Nanobody substitutions against the C2 DOCK-type domain of mouse Dedicator of cytokinesis protein 1

A phenylalanine on one strand of the target, the C2 DOCK-type domain of mouse Dedicator of cytokinesis protein 1, lay where the starting nanobody's framework, CDR2 and CDR3 converged. All structures and changes in binding described here were computed, and none was measured.

Target sequence: RNDIYVTLVQGDFDKGSKTTAKNVEVTVSVYDEDGKRLEHVIFPGAGDEAISEYKSVIYYQVKQPRWFETLKVAIPIEDVNRSHLRFTFRHRSSQDSKDKSEKIFALAFVKLMRYDGTTLRDGEHDLIVYKAEAKKLEDAATYLSLPSTKGELEEKGHSATGKGMQSLGSCTISKDSFQISTLVC

Starting nanobody: QLQLVESGGGLVQPGGSLRLSCEASGFTFSNSDMGWYRQAPGKQRELVAYISAFGIPHYADSVKGRFTISRDNAKNTVYLQMNSLRPEDTAIYYCAKRSVSRGGSTDIYWGKGTPVTVSS

The predicted pose of the binder on its target:
Amino acid sequence: RNDIYVTLVQGDFDKGSKTTAKNVEVTVSVYDEDGKRLEHVIFPGAGDEAISEYKSVIYYQVKQPRWFETLKVAIPIEDVNRSHLRFTFRHRSSQDSKDKSEKIFALAFVKLMRYDGTTLRDGEHDLIVYKAEAKKLEDAATYLSLPSTKGELEEKGHSATGKGMQSLGSCTISKDSFQISTLVC
Amino acid sequence: QLQLVESGGGLVQPGGSLRLSCEASGFTFSNSDMGWYRQAPGKQRELVAYISAFGIPHYADSVKGRFTISRDNAKNTVYLQMNSLRPEDTAIYYCAKRSVSRGGSTDIYWGKGTPVTVSS
Repeated sequence: RNDIYVTLVQGDFDKGSKTTAKNVEVTVSVYDEDGKRLEHVIFPGAGDEAISEYKSVIYYQVKQPRWFETLKVAIPIEDVNRSHLRFTFRHRSSQDSKDKSEKIFALAFVKLMRYDGTTLRDGEHDLIVYKAEAKKLEDAATYLSLPSTKGELEEKGHSATGKGMQSLGSCTISKDSFQISTLVC
Repeated sequence: QLQLVESGGGLVQPGGSLRLSCEASGFTFSNSDMGWYRQAPGKQRELVAYISAFGIPHYADSVKGRFTISRDNAKNTVYLQMNSLRPEDTAIYYCAKRSVSRGGSTDIYWGKGTPVTVSS
């Protein structure tokens, strides 16, 4: 069993929505490479109560949330190499019948095992924020073929000169930013 | 019944130090993330420092290197050591507890606050 401490650091969603980019909730889950969610692997506190998804604090009318929310992710060691963190983002209405209009507007992810066989490096990671306009982006088979960090994008990237279209295949990279921090203990 | 009781605020000169304490009750303290926020007159409440149930601290950029958050699970107490205080640190400081529901949703419970004034 590997314990990974994941901190939701901050985001900037000033450019994500036509009307507002505020009241952002990030939902954190662990998925396997087949698109199945791992159940009861997230510990939001030090207690014995595990959950399958975590939903961040919502800062009302804030476009640039500073969360600093730390989770422990504990999965069997045999599952680490095929597992990833999945982050979905929603705008939460403060006054309305909220659930009817609360669609994912963005997604980010990061694999727990690097391509070189090591675990995710300790420290801060700037994740690519993908626009969730196409329903196929929610499918792990689709997004797992894409770069997950901005550093990874630069290593692999032939982007069009001057940032190009930011689209890699069927997915569009948002100008929004999202930062996490990880620590393996 | 959940309670957060702050203490340790007061008047201090620039360059001075204060140690804030927050004694918690009514929940399992060792399982909870605890933090300090502050609110200056006419401004929004902002995060100062946070310490996870796992002992991992985080700081706002404006206080890094000057403030230290710590916790004592045996005393159900979270501390904020504030060194090299500046007039812009003047605010009401609030102890905060992060609460997560069984559905995974997260909210903040606030203490009543302790005032800190930094002035000559």

Numbering ran sequentially along each chain, not by an antibody scheme. That phenylalanine was target Phe68. The nanobody's CDR2 also covered target Tyr5 and Thr70, while CDR3 ran beside the target loop from Tyr54 to Val57. Each mutant was made from the best design so far, the template, and compared with it.

S52T+H58N+V100S+T106P ranked far lower than the starting design. No reliable pose emerged. In the template, binder Ser52 and His58 had contacted target Thr70, and binder Thr106 had paired its backbone with target Lys55. Proline lacks an amide hydrogen and could have disrupted that pairing, though no substitution was isolated.

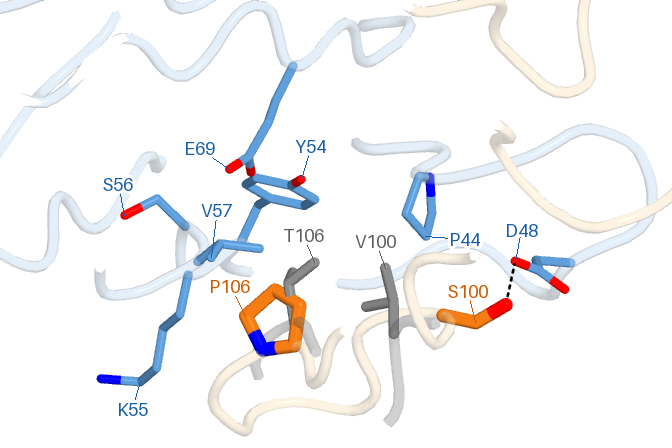
T106P and V100S, old side chains gray and new ones orange, with target Pro44, Tyr54, Lys55 and Val57 in blue. Each close-up shows one of several predicted models, with close polar atoms joined by dashes; the discussion ignores those that don't recur across predictions.

A53T+F54Y+G103N+S105A left predicted binding about unchanged and was set aside. In CDR2, the new tyrosine kept target Tyr5 but exchanged Gly45, Ala46 and Lys72 for Thr70 and Leu183. Binder Asp33 and Tyr50 gained hydrogen bonds to the target backbone, while binder Asp61 lost its salt bridge to target Arg66. Gains and losses may have cancelled.

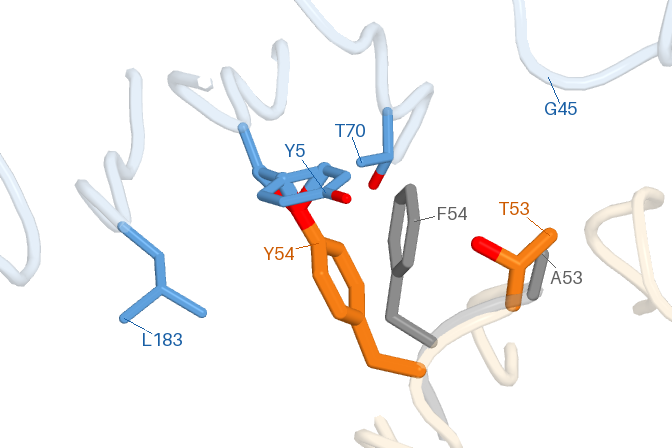
F54Y and A53T near target Tyr5, Gly45, Thr70 and Leu183, with the old binder laid onto the new pose.

With I56F+S101Q, predicted affinity increased, and this mutant became the template. In CDR2, Ile56 had reached only target Tyr5, whereas phenylalanine also lay against Thr70 and Leu183. Binder position 101 made no lasting contact either way, so fuller coverage of this largely nonpolar patch was the likelier explanation.

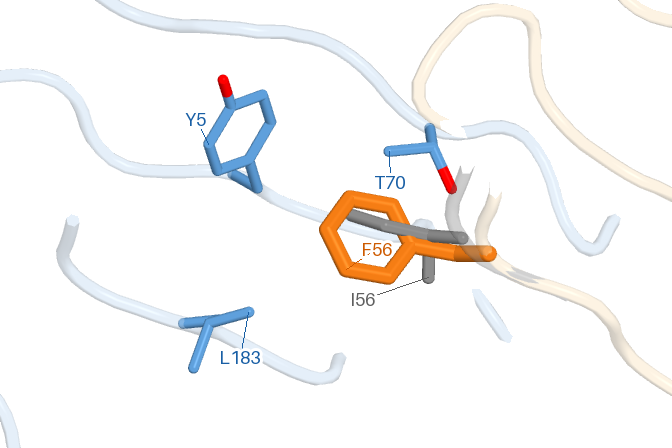
I56F with target Tyr5, Thr70 and Leu183.

D33P+P57T+V100P+D107I ranked about level with the template and was not kept. In CDR3, Pro100 rested against target Pro44 and Tyr54 just as valine had. Binder position 33 only grazed the target, and positions 57 and 107 stayed clear of it.

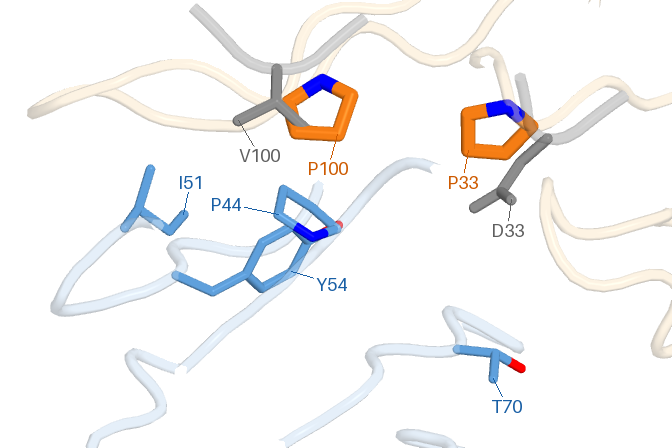
V100P and D33P with target Pro44, Ile51, Tyr54 and Thr70.

D33V+Y59W was far less likely to bind, by the model. Both binder positions had been marginal to the interface; afterwards Val33 had no stable contact and Trp59 only brushed target Arg66. Binder Arg98 even gained a salt bridge to target Glu69. The contacts did not explain so large a drop.

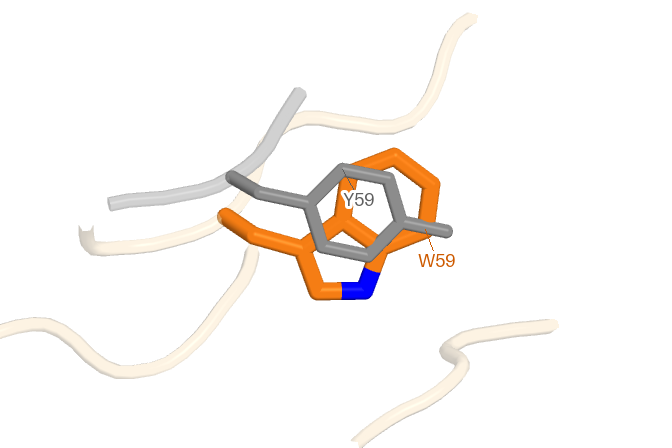
Y59W in the binder, with no target residue near enough to draw.

S30K+M34A+R98I+S99E slightly improved predicted binding and was carried forward. Of the new residues, only Ile98 in CDR3 held a contact, settling against target Val57 where arginine had leaned on Glu69. Pairing aliphatic side chains may have helped, as may new hydrogen bonds from binder Thr106 to the target loop and a salt bridge from binder Arg102 to target Glu49.

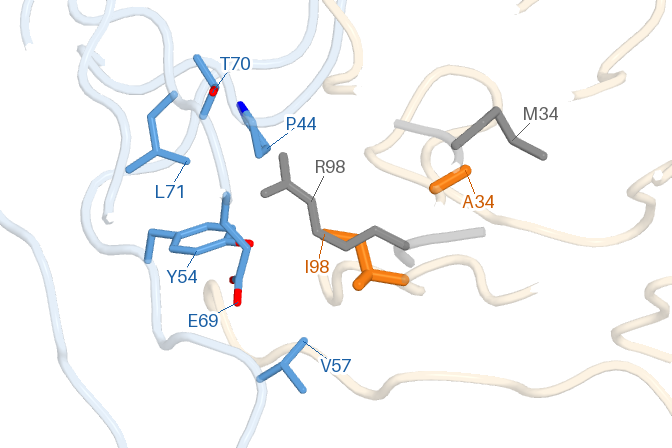
R98I and M34A with target Pro44, Tyr54, Val57 and Glu69.

Predicted affinity decreased with A34M+F56I+I98R+Q101S, which restored starting residues. Binder Ile56 gave up target Thr70 and Leu183. Binder Arg98 left target Val57 for Glu69 and a hydrogen bond to the Phe68 backbone. The recovered polar contacts apparently did not repay the lost nonpolar packing.

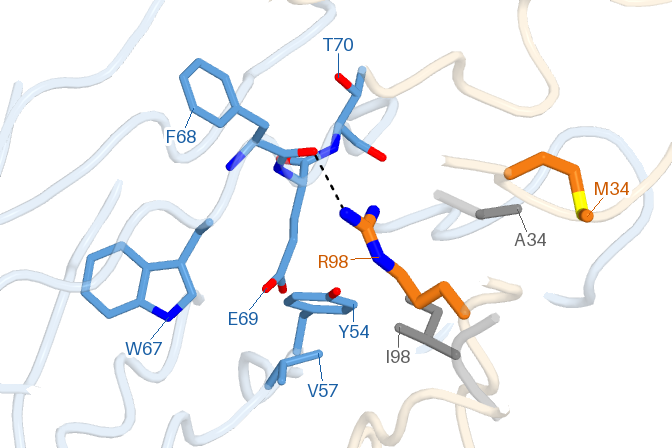
I98R and A34M with target Val57, Phe68 and Glu69.

S32G+P57T+V100P+D107I ranked slightly higher and became the template. Binder Pro100 kept valine's contacts with target Pro44 and Tyr54, and the other new residues stayed off the target, so the contacts offered no clear cause. The similar, neutral mutant tried earlier had carried D33P instead of S32G, but on a different template, so glycine could not be credited alone.

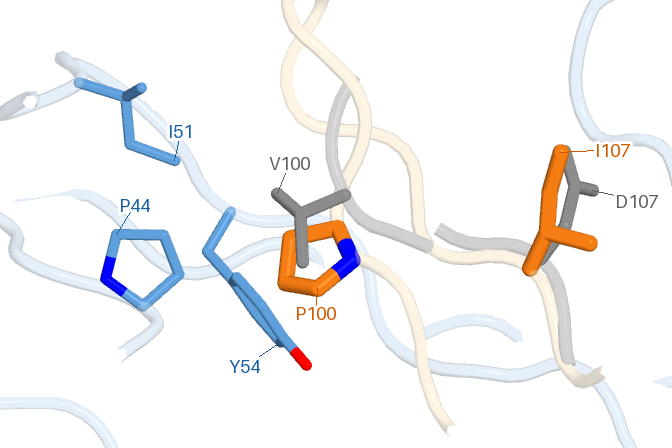
V100P and D107I with target Pro44, Ile51 and Tyr54.

D33A+G55D+P100I+T106P sharply reduced predicted binding. Binder Pro106 still lay along the target loop, but without threonine's hydrogen bonds to Tyr54 and Lys55. Binder Ile100 lacked the contact with target Tyr54, and binder Ile98 came off target Val57. A loosened CDR3 was a plausible cause, although replacing Gly55 could also have strained CDR2.

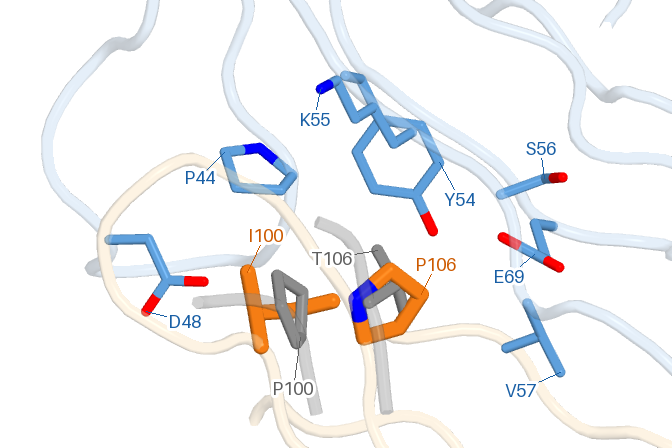
T106P and P100I with target Pro44, Tyr54, Lys55, Ser56 and Val57.

S52L+S105D ranked far below the template. The nanobody could no longer be placed with confidence. Its Ser52 and Ser105 had only skimmed target Thr70 and Lys55, respectively. Leucine may have been too bulky at the base of the CDR2 loop, but the added charge in CDR3 could not be excluded.

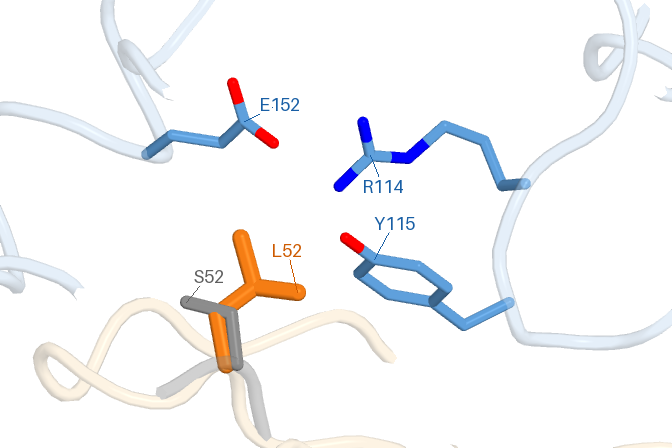
S52L near target Arg114, Tyr115 and Glu152, with the old binder laid onto the new pose.

For S52N+A53V+F54Y+G104Y, predicted affinity decreased steeply. Binder Asn52 gained a hydrogen bond to target Thr70, while binder Phe56 lost both that residue and target Tyr5, suggesting that the larger side chain displaced its neighbor. In CDR3, Tyr104 lacked the backbone hydrogen bond that glycine had made with target Lys55. Either loss could have contributed.

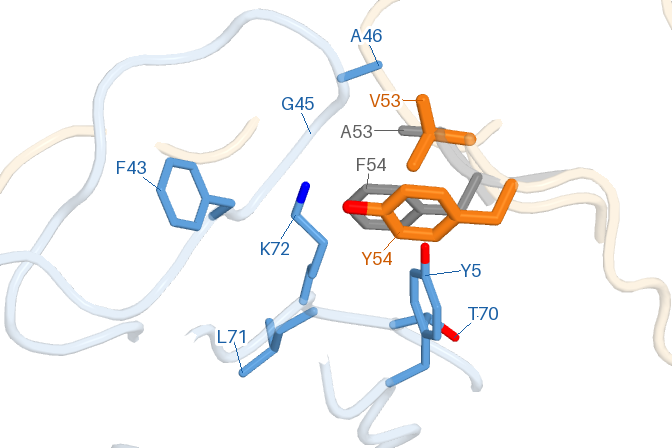
F54Y and A53V with target Tyr5, Gly45, Ala46, Thr70 and Lys72.

K30S+A34M+E99S+P100V was slightly less likely to bind, by the model. Binder Val100 touched target Pro44 but missed Tyr54, and the other restored residues made little or no contact. Valine had reached target Tyr54 in earlier designs, so any advantage of proline probably depended on its surroundings.

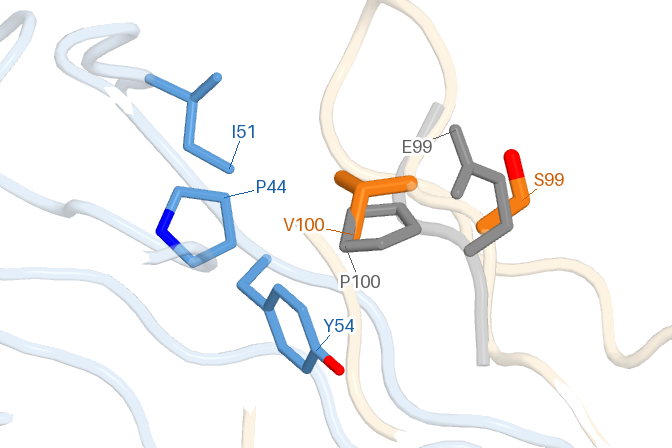
P100V and E99S with target Pro44, Ile51 and Tyr54.

Predicted binding was greatly reduced by S52N+F56I+S105A+T106P. The nanobody adopted a different pose, with its Ile56 against target Arg66 and Phe68 and its Pro106 against target Ile58 and Tyr60. Disturbing CDR2 packing and CDR3 backbone pairing together probably left too little to hold the original arrangement.

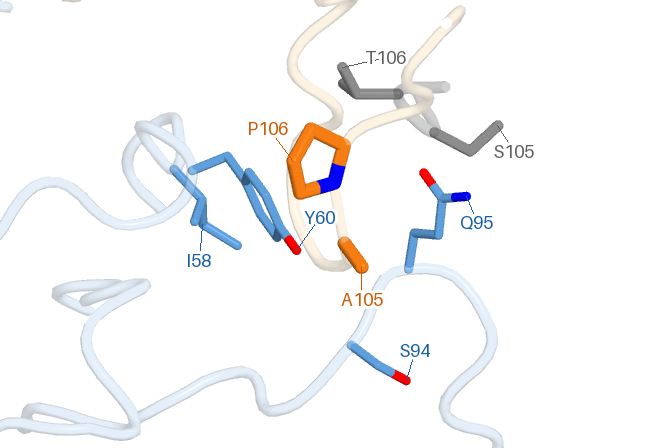
T106P and S105A near target Ile58, Tyr60, Ser94 and Gln95, with the old binder laid onto the new pose.

Y50F+H58Y+G104N+T106N made little difference to predicted affinity, and the template stayed. Unlike proline, binder Asn106 preserved hydrogen bonds to target Tyr54 and Lys55, adding others to Ser56 and Glu69. Binder Tyr58 bonded to target Thr7. These gains may have been offset by the hydrogen bonds lost from binder positions 104 and 37.

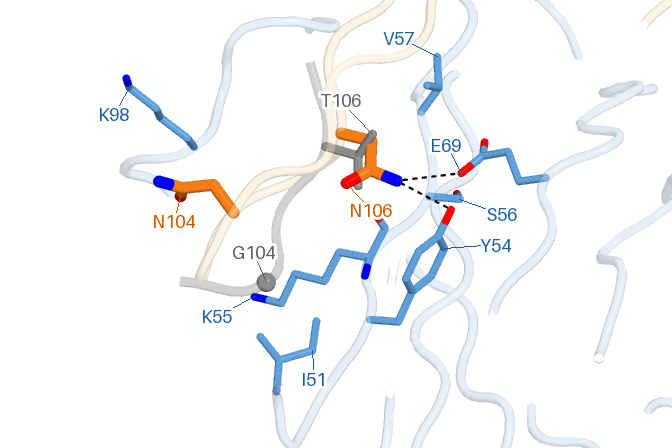
T106N and G104N with target Tyr54, Lys55, Ser56, Glu69 and Lys98.

D33G+F56L ranked about the same and was not adopted. Binder Leu56 let go of target Thr70 but still spanned Tyr5 and Leu183, which isoleucine had not done. Reach toward target Leu183 therefore seemed more important than aromaticity. The binder's Asp33 side chain appeared dispensable here.

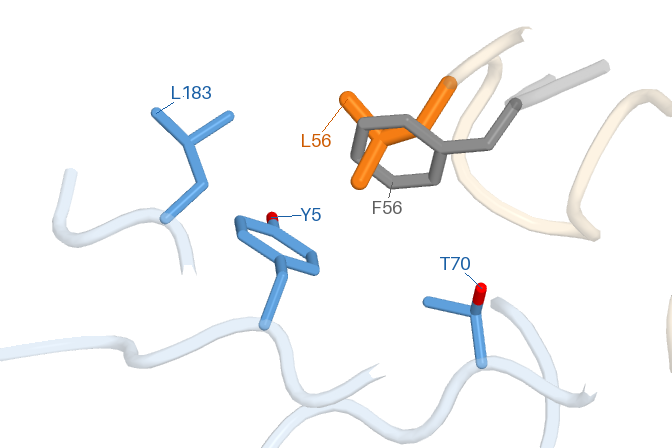
F56L with target Tyr5, Thr70 and Leu183.

A53I+H58F reduced predicted binding. Binder Ile53 added target Ala46 to its contacts, and binder Phe58 added target Thr7. However, binder Phe54 lost target Gly45 and binder Tyr50 lost target Glu69. Extra bulk beside the target's Gly45 loop may have shifted CDR2, though the substitutions were not tested separately.

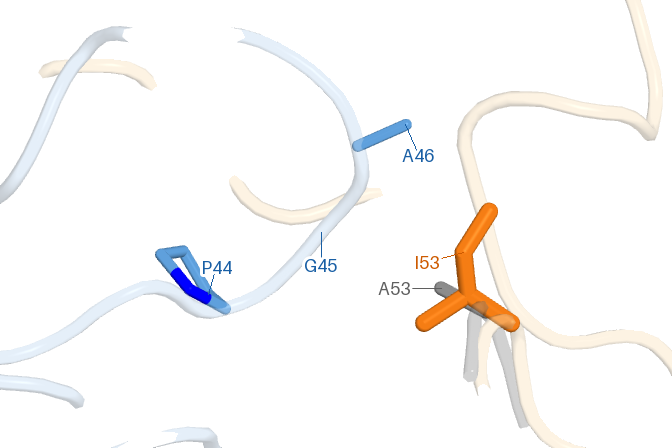
A53I with target Pro44, Gly45 and Ala46.

The best design overall was S30K+S32G+M34A+I56F+P57T+R98I+S99E+V100P+S101Q+D107I. It ranked far higher than the start, and its interface was predicted with confidence.

Final nanobody: QLQLVESGGGLVQPGGSLRLSCEASGFTFKNGDAGWYRQAPGKQRELVAYISAFGFTHYADSVKGRFTISRDNAKNTVYLQMNSLRPEDTAIYYCAKIEPQRGGSTIIYWGKGTPVTVSS

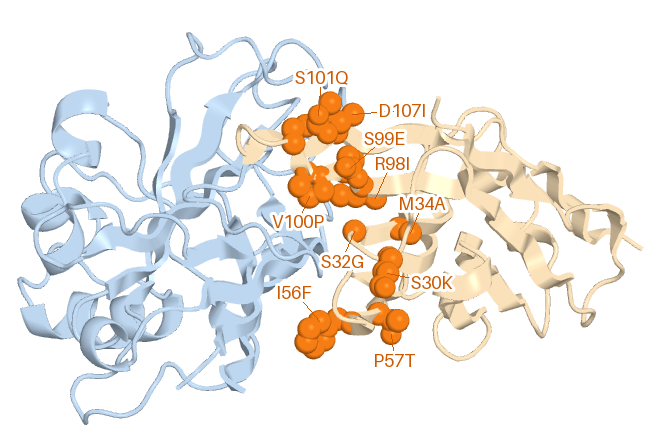
The final complex, target pale blue and binder pale orange, with side chains that differ from the start as orange spheres.

The predictions favored a binder that combined nonpolar packing by CDR2 with backbone pairing by CDR3. In CDR2, Phe54 covered target Tyr5, Gly45 and the strand from Thr70 to Lys72, while position 56 suited a hydrophobic side chain able to reach target Leu183, either phenylalanine or leucine. Binder Leu47, Tyr50 and His58 surrounded target Phe68, and framework Tyr37 hydrogen-bonded to target Tyr59.

In CDR3, the predictions favored aliphatic residues at 98 and 108 against target Val57, and compact proline or valine at 100 against target Pro44 and Tyr54. Binder Gly104 paired with the backbone of target Lys55, and position 106 suited a small polar residue, threonine or asparagine, that could join that pairing.

They argued against proline at binder position 106 and anything larger than serine at 52: every mutant with either ranked far lower, although each also carried other substitutions. On thinner evidence, they also disfavored isoleucine at 53 and tryptophan at 59.